# Antibody recognition of an acidic surface on the human glycine cleavage system H protein

A surface that mixes glutamates with hydrophobic side chains and strand backbone poses a difficult chemical problem: a binder must cover the nonpolar groups while compensating for the water it strips from the polar ones. Such a site on the human mitochondrial glycine cleavage system H protein was the target of an antibody Fv.

Target sequence: SVRKFTEKHEWVTTENGIGTVGISNFAQEALGDVVYCSLPEVGTKLNKQDEFGALESVKAASELYSPLSGEVTEINEALAENPGLVNKSCYEDGWLIKMTLSNPSELDELMSEEAYEKYIKSIEE

Starting design: VH: QVQLVQSGAEVKKPGASVKVSCKAFGYTFSDYSYHWVRQAPGQGLEWVGWIYKDENITNYAQKFQGRVTMTRDTSISTAYMELSRLRSDDTAVYYCARFVASEIYLDIWGQGTMVTVSS VL: DIQMTQSPSSVSASVGDRVTIACRASESILNFLNWYQQRPGKAPQLLIYAASSLQSGVPSRFSGSGSGTDFTLTINSLQPEDFATYYCQQSKRPSVTFGGGTKLEIK

This is the structural model for those sequences.
Amino acid sequence: SVRKFTEKHEWVTTENGIGTVGISNFAQEALGDVVYCSLPEVGTKLNKQDEFGALESVKAASELYSPLSGEVTEINEALAENPGLVNKSCYEDGWLIKMTLSNPSELDELMSEEAYEKYIKSIEE
Amino acid sequence: QVQLVQSGAEVKKPGASVKVSCKAFGYTFSDYSYHWVRQAPGQGLEWVGWIYKDENITNYAQKFQGRVTMTRDTSISTAYMELSRLRSDDTAVYYCARFVASEIYLDIWGQGTMVTVSS
Amino acid sequence: DIQMTQSPSSVSASVGDRVTIACRASESILNFLNWYQQRPGKAPQLLIYAASSLQSGVPSRFSGSGSGTDFTLTINSLQPEDFATYYCQQSKRPSVTFGGGTKLEIK
């Protein structure tokens, strides 16, 4: 389950046909300490690039976009009480949603970690 | 029984301040954030602000910036809203409401506190 | 701020009628919309969350629908206790905003 990235700073890993989605370290650092999460209901159908929720910190807000097409199977319930997990553990405990993959070939359209690192450097300049 | 009980009605003169209390019963107060919402007579609901459950982080509606302070005292399970430099158009019922982060709604509201500002 | 516009501002209807109330957001709020009922002299009470999910204890004659910017609250077979004002509220952002309200009067 290799981590793949979008231009909007979401990541996805896949295991057994289920994608786990979160935001990158670059994104959580830029956002600041998260105090509010809006996440979809389980069963929500998403197309690739659909907005599915939002994160808000004391200084900024960020809309969340689906990296893949599929159906939401799980949301991270811990974020209700501990939204700061997005900051402290963005690649592990700070995941956002889990979803099915209705079109697995969409993974080939996402950036590898190496490509994402190059992308980040290109927009910082 | 899970509830929010607010302090009693207040009559104030213009220029004064009012501090409304909102005490929680039947649950762990510090696990939740609290919103304050007001309603002028015959009018709709107007958001005043909220206080986040951690770090005493607050966010106020633009029109109240500089006049409102929201605080809490976890030792007595009570949230407070103080509004200063009162004027007649601050006459309203002021509600506190518990925010449920998992479902993103306001599930328990206090009974309301009428604040009347008149000369 | 996300502006919420409700229509109509008031409606008169008879017991047994079907009543529909509209709510429009100034930008997409996905399904992050709640409906509250406020009876005269009382605090608001949550009816519906996430656009269409009924809060525990709410009669099935209430339903909500919509997503994005356009939302509807429907009351089927109106009852006398439904005489109240109804508010929509966006929950996408913590800077909560309410619709202007719809007063339901029973003839």

All structures and binding effects described here were inferred by computation, and none was observed experimentally. HC and LC mark the antibody's heavy and light chains, and numbering runs sequentially along each chain. Every candidate was made from, and compared with, the current lead, initially the starting design.

## 1. HC Ala101 and Ile104

HC Ala101 to Gly with HC Ile104 to Arg was predicted to be severely damaging. These CDR-H3 residues had rested against target Ala80 and Ser38, respectively. No reliable complex emerged, so added loop flexibility and the new charge both remained possible causes.

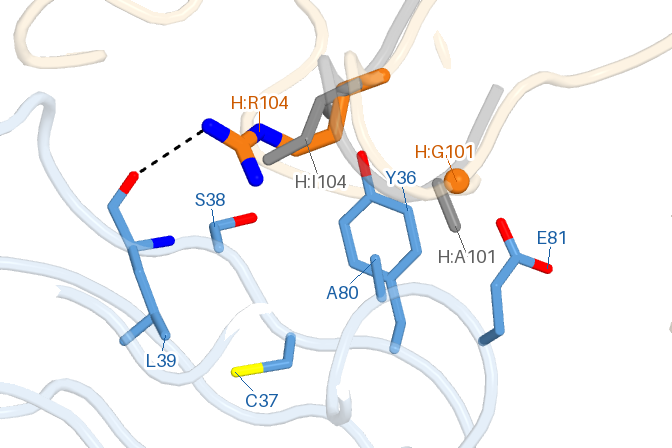
HC Ile104 to Arg and Ala101 to Gly near target Ser38 and Ala80, with old side chains gray, new ones orange and target residues blue. Only one of the repeated predictions is pictured each time, with dashes for its possible hydrogen bonds; the description keeps to bonds found in a majority of the models.

## 2. HC Asp31 and Lys53

Combining HC Asp31 to Ser with HC Lys53 to Val gave a candidate that scored far below the current lead. HC Asp31 had only grazed target Glu81, whereas HC Lys53 had packed against it and hydrogen-bonded to its backbone. Valine cannot supply that side-chain bond, although the candidate's uncertain placement left this explanation tentative.

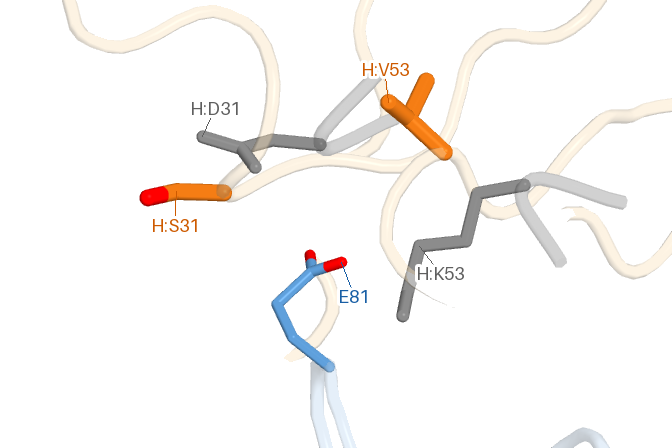
HC Lys53 to Val and Asp31 to Ser beside target Glu81.

## 3. HC Tyr52

With HC Tyr52 to Asn, the antibody was predicted to bind more weakly. The CDR-H2 ring had covered target Val35 and Pro83. No dependable arrangement was found, but a small polar amide probably suited this nonpolar patch less well.

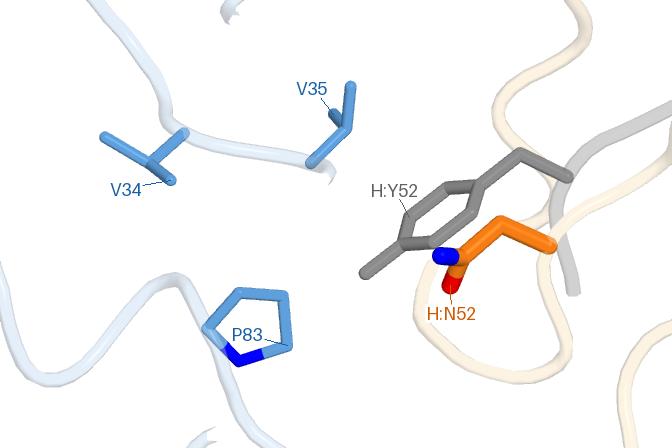
HC Tyr52 to Asn near target Val35 and Pro83.

## 4. HC Ala101 and LC Ala50

HC Ala101 to Phe, paired with LC Ala50 to His, underperformed in silico. The alanines had touched target Ala80 and Glu41, respectively. Rigid rings may have been hard to accommodate, though the modelled complex was too uncertain to show this.

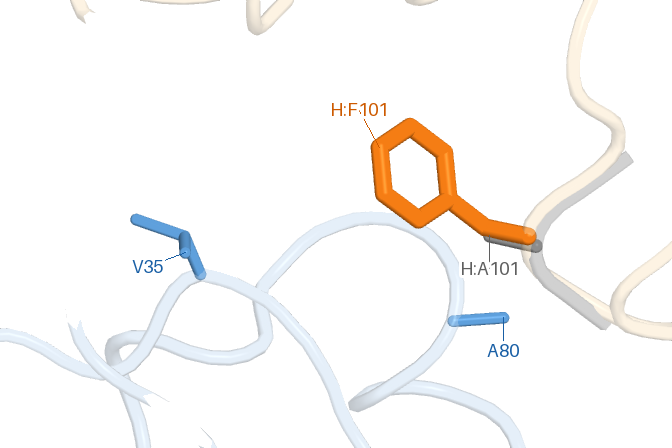
HC Ala101 to Phe near target Val35 and Ala80.

## 5. LC Leu30 and Pro94

LC Leu30 to Arg and LC Pro94 to Tyr were together predicted to be very harmful. The leucine had lain against target Glu51 and Phe52, and the proline against target Tyr36 and Glu56. Either replacement could have disrupted packing, and no trustworthy structure distinguished them.

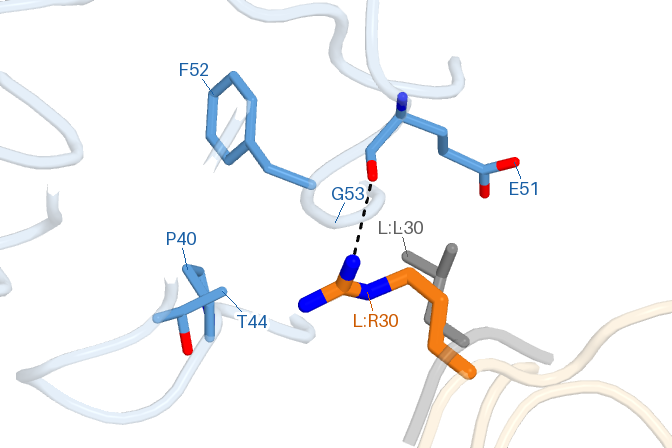
LC Leu30 to Arg near target Glu51 and Phe52.

## 6. HC Lys53 and LC Lys92

The candidate carrying HC Lys53 to Tyr and LC Lys92 to Ser scored far below the current lead. It could not be placed with confidence. HC Lys53 had contacted target Glu81 and LC Lys92 had formed a salt bridge with target Glu51, so poorer charge complementarity was a plausible cause.

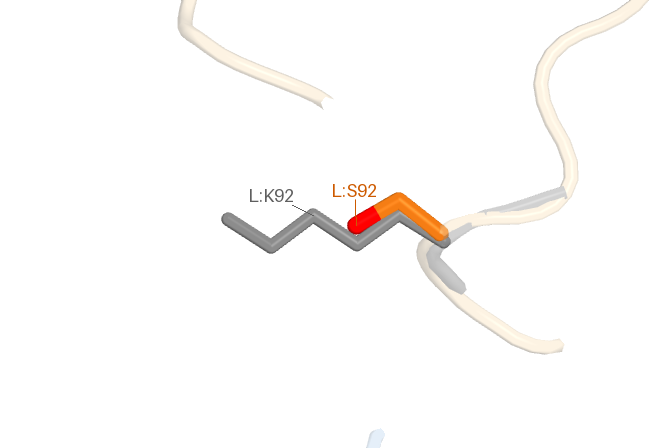
LC Lys92 to Ser, with the old binder overlaid on the new pose and no target residue close enough to draw.

## 7. LC Pro94

LC Pro94 to Leu was predicted to be advantageous. This CDR-L3 position kept its packing on target Tyr36, and its contact with target Glu56 became a hydrogen bond from the binder's backbone. Leucine has the amide hydrogen that proline lacks, which may have contributed. LC Arg93 also gained a backbone hydrogen bond to target Tyr36, and LC Phe32 reached target Pro40. This candidate became the current lead.

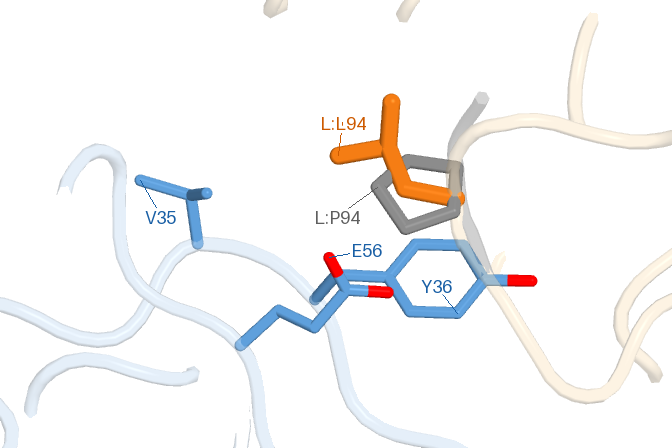
LC Pro94 to Leu beside target Tyr36 and Glu56.

## 8. HC Ile104

HC Ile104 to Lys probably underperformed in silico. Lysine retained the contact with target Ser38, added one with Tyr36 and hydrogen-bonded to the Cys37 backbone. However, HC Trp50 and Tyr52 lost their packing on target Val35, and LC Phe32 left target Pro40, perhaps offsetting those gains.

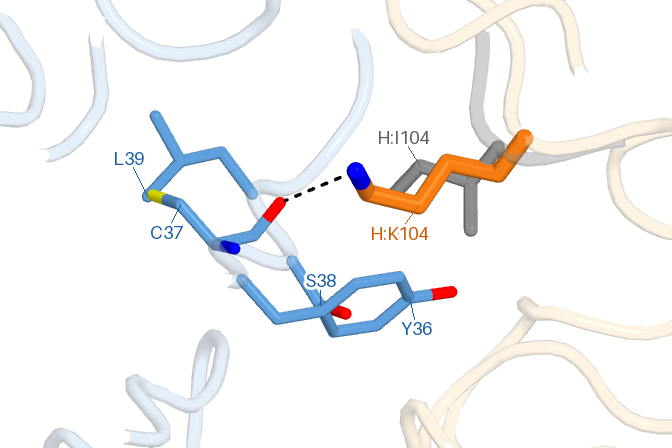
HC Ile104 to Lys near target Tyr36, Cys37 and Ser38.

## 9. HC Asp31 and Ile104

After HC Asp31 to Ser and HC Ile104 to Tyr, the antibody was predicted to bind much more tightly. Where isoleucine had met only target Ser38, tyrosine spanned Tyr36, Ser38 and Leu39 and hydrogen-bonded to the Leu39 backbone. A broad ring with a polar tip seemed suited to this mixed surface. HC position 31 made no lasting contact in either form, although its contribution was not isolated. LC Lys92 also gained a salt bridge with target Glu63. Both edits were carried forward.

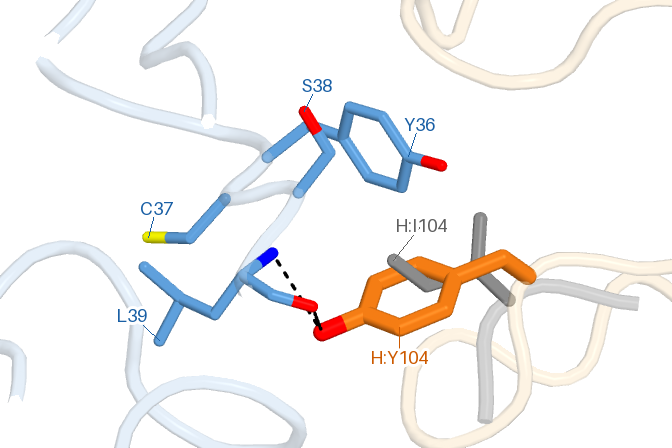
HC Ile104 to Tyr near target Tyr36, Ser38 and Leu39.

## 10. HC Ser33 and LC Ser53

HC Ser33 to Ala with LC Ser53 to Lys scored slightly above the current lead. In CDR-L2, a marginal contact with target Glu41 became a salt bridge, consistent with lysine's reach and charge. HC position 33 had no stable target contact before or after, though an indirect effect remained possible. Both edits were retained.

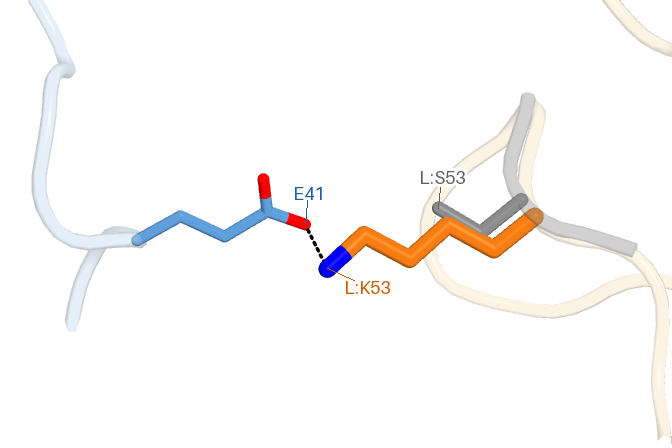
LC Ser53 to Lys beside target Glu41.

## 11. HC Ala101 and LC Asn31

HC Ala101 to Lys plus LC Asn31 to Lys was predicted to be slightly helpful. The alanine had only brushed target Tyr36 and Ala80, whereas HC Lys101 packed against Tyr36 and hydrogen-bonded to the backbones of target Val35 and Ala80. Its flexible chain presumably let the amine reach those carbonyls. Meanwhile, LC position 31 lost a hydrogen bond to target Glu41, and LC Ser95 lost one to target Glu56. The pair entered the current lead.

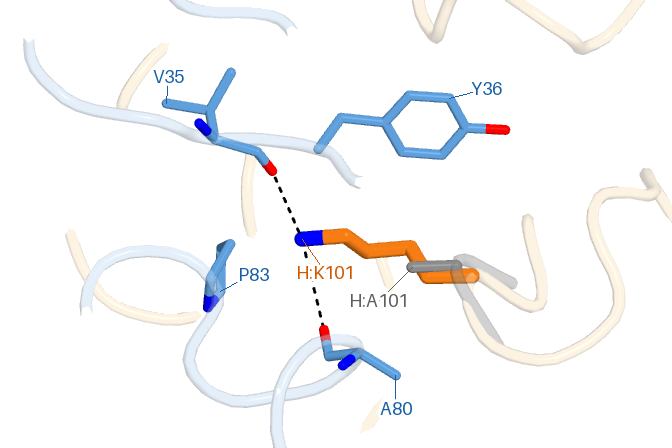
HC Ala101 to Lys among target Val35, Tyr36 and Ala80.

## 12. LC Lys92

LC Lys92 to Arg was predicted to be strongly damaging. Arginine preserved the salt bridges to target Glu51 and Glu63, the backbone hydrogen bond to Ser38 and the packing on Ala54. Only the bond between HC Lys101 and target Ala80 disappeared, so the contacts did not explain a penalty this large.

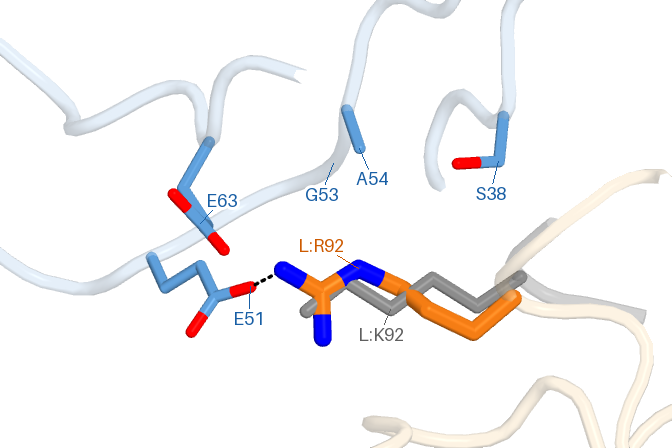
LC Lys92 to Arg near target Ser38, Glu51 and Glu63.

## 13. LC Phe32 and Lys53

Weaker binding was predicted for LC Phe32 to His combined with LC Lys53 to Arg. Arginine maintained the salt bridge to target Glu41, while histidine kept target Ser38 but lost Leu39. Reduced hydrophobic coverage was a reasonable explanation, although neither edit was tested alone.

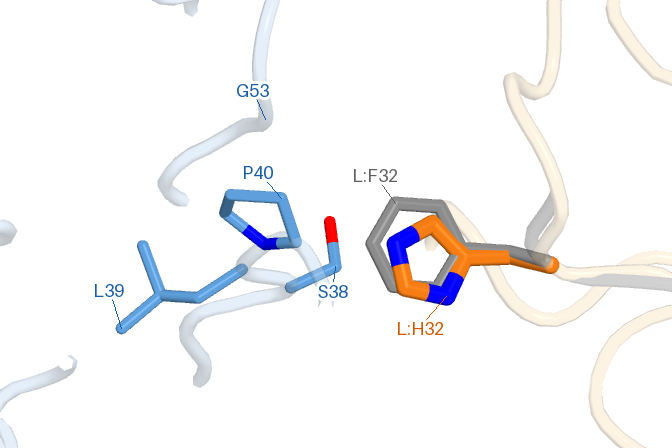
LC Phe32 to His near target Ser38 and Leu39.

## 14. HC Tyr104 and LC Lys53

The reversions HC Tyr104 to Ile and LC Lys53 to Ser greatly underperformed in silico. They removed the groups that had bonded to the target's Leu39 backbone and Glu41 side chain, and no convincing complex remained. This suggested that at least one of the replaced residues was important.

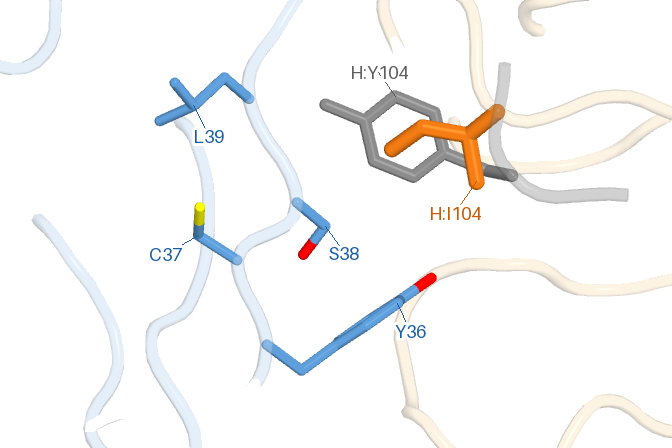
HC Tyr104 to Ile near target Tyr36, Ser38 and Leu39.

## 15. HC Asn59 and LC Leu94

HC Asn59 to Phe with LC Leu94 to Arg scored below the current lead. Phenylalanine made a new contact with target Val35. Arginine kept leucine's interactions and added others, including a salt bridge to target Glu56 and a hydrogen bond to the Ser57 backbone. However, HC Phe99 and Tyr104 both lost their packing on target Tyr36, which may have outweighed the additions.

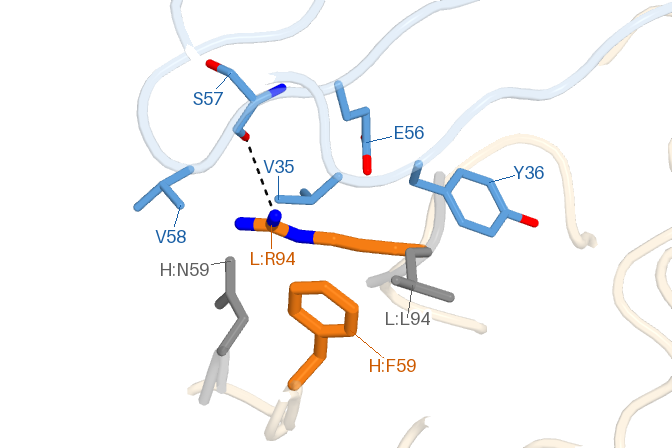
LC Leu94 to Arg and HC Asn59 to Phe near target Val35, Tyr36 and Glu56.

## 16. HC Tyr52 and LC Arg93

HC Tyr52 to Trp and LC Arg93 to Trp were predicted to be tolerated, with no clear gain. HC Trp52 firmed up glancing contacts with target Val35 and Pro83. LC Trp93 exchanged a salt bridge with target Glu63 for wider packing over Ala54, Glu56 and Ala61 through Glu63. Gains and losses apparently balanced, and the current lead was unchanged.

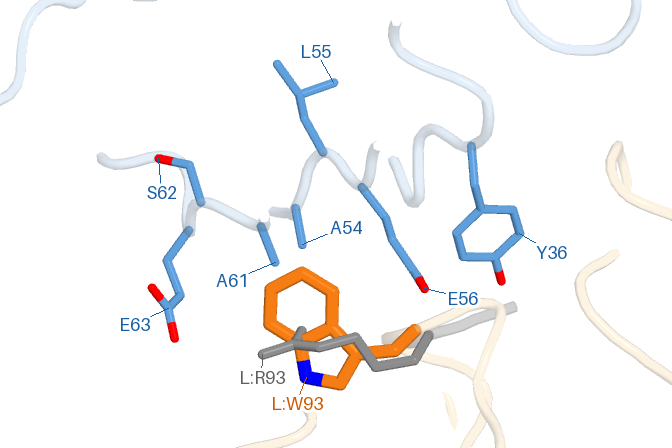
LC Arg93 to Trp near target Ala54, Ala61 and Glu63.

## 17. HC Lys101 and LC Lys53

Reverting HC Lys101 to Ala and LC Lys53 to Ser was predicted to be harmful. Alanine touched target Ala80 but could not replace lysine's backbone-directed hydrogen bonds, and serine scarcely reached target Glu41. LC Lys92 also lost its bridge to target Glu63. The result supported the replaced lysines jointly, without separating their effects.

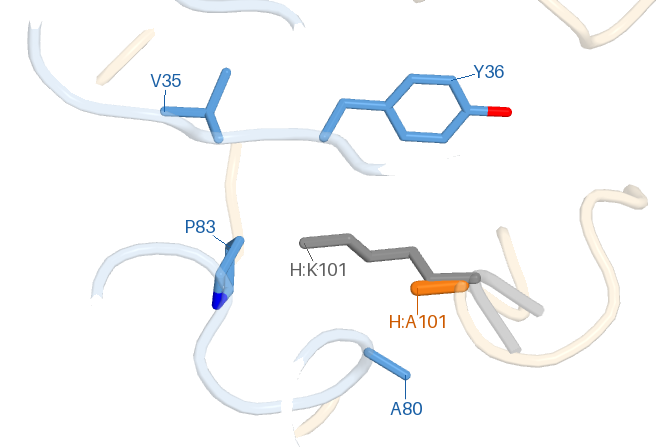
HC Lys101 to Ala near target Val35, Tyr36 and Ala80.

## The final design and the preferences of the site

Candidate 11 was the best overall and was predicted to bind far more tightly than the starting design. Its accumulated edits gave HC Ser31, Ala33, Lys101 and Tyr104, and LC Lys31, Lys53 and Leu94.

Final design: VH: QVQLVQSGAEVKKPGASVKVSCKAFGYTFSSYAYHWVRQAPGQGLEWVGWIYKDENITNYAQKFQGRVTMTRDTSISTAYMELSRLRSDDTAVYYCARFVKSEYYLDIWGQGTMVTVSS VL: DIQMTQSPSSVSASVGDRVTIACRASESILKFLNWYQQRPGKAPQLLIYAASKLQSGVPSRFSGSGSGTDFTLTINSLQPEDFATYYCQQSKRLSVTFGGGTKLEIK

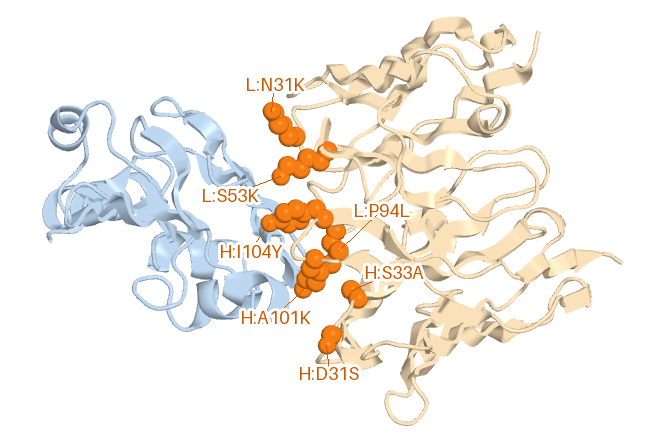
The final complex, with the target pale blue, the binder pale orange and side chains that differ from the start as orange spheres.

The predictions favored an interface centered on target Val35 through Leu39, covered by aromatic HC Phe99, HC Tyr104 and LC Phe32 and by aliphatic LC Leu94. HC Tyr104 and Lys101 supplied donors for the target backbone, while the CDR-L3 backbone bonded to target Tyr36, Ser38 and Glu56. Around this core, LC Leu30 covered target Phe52 and basic residues met the target's glutamates: HC Lys53 at Glu81, LC Lys53 at Glu41, and LC Lys92 at Glu51 and Glu63. In one paired edit, tryptophan was tolerated at HC position 52 and LC position 93.

The predictions disfavored a small polar residue at HC position 52, arginine at LC position 92, and combinations that removed interfacial lysines or loosened aromatic packing on target Tyr36 and Leu39. Positive charge appeared useful only where the particular side chain fitted and the central packing survived.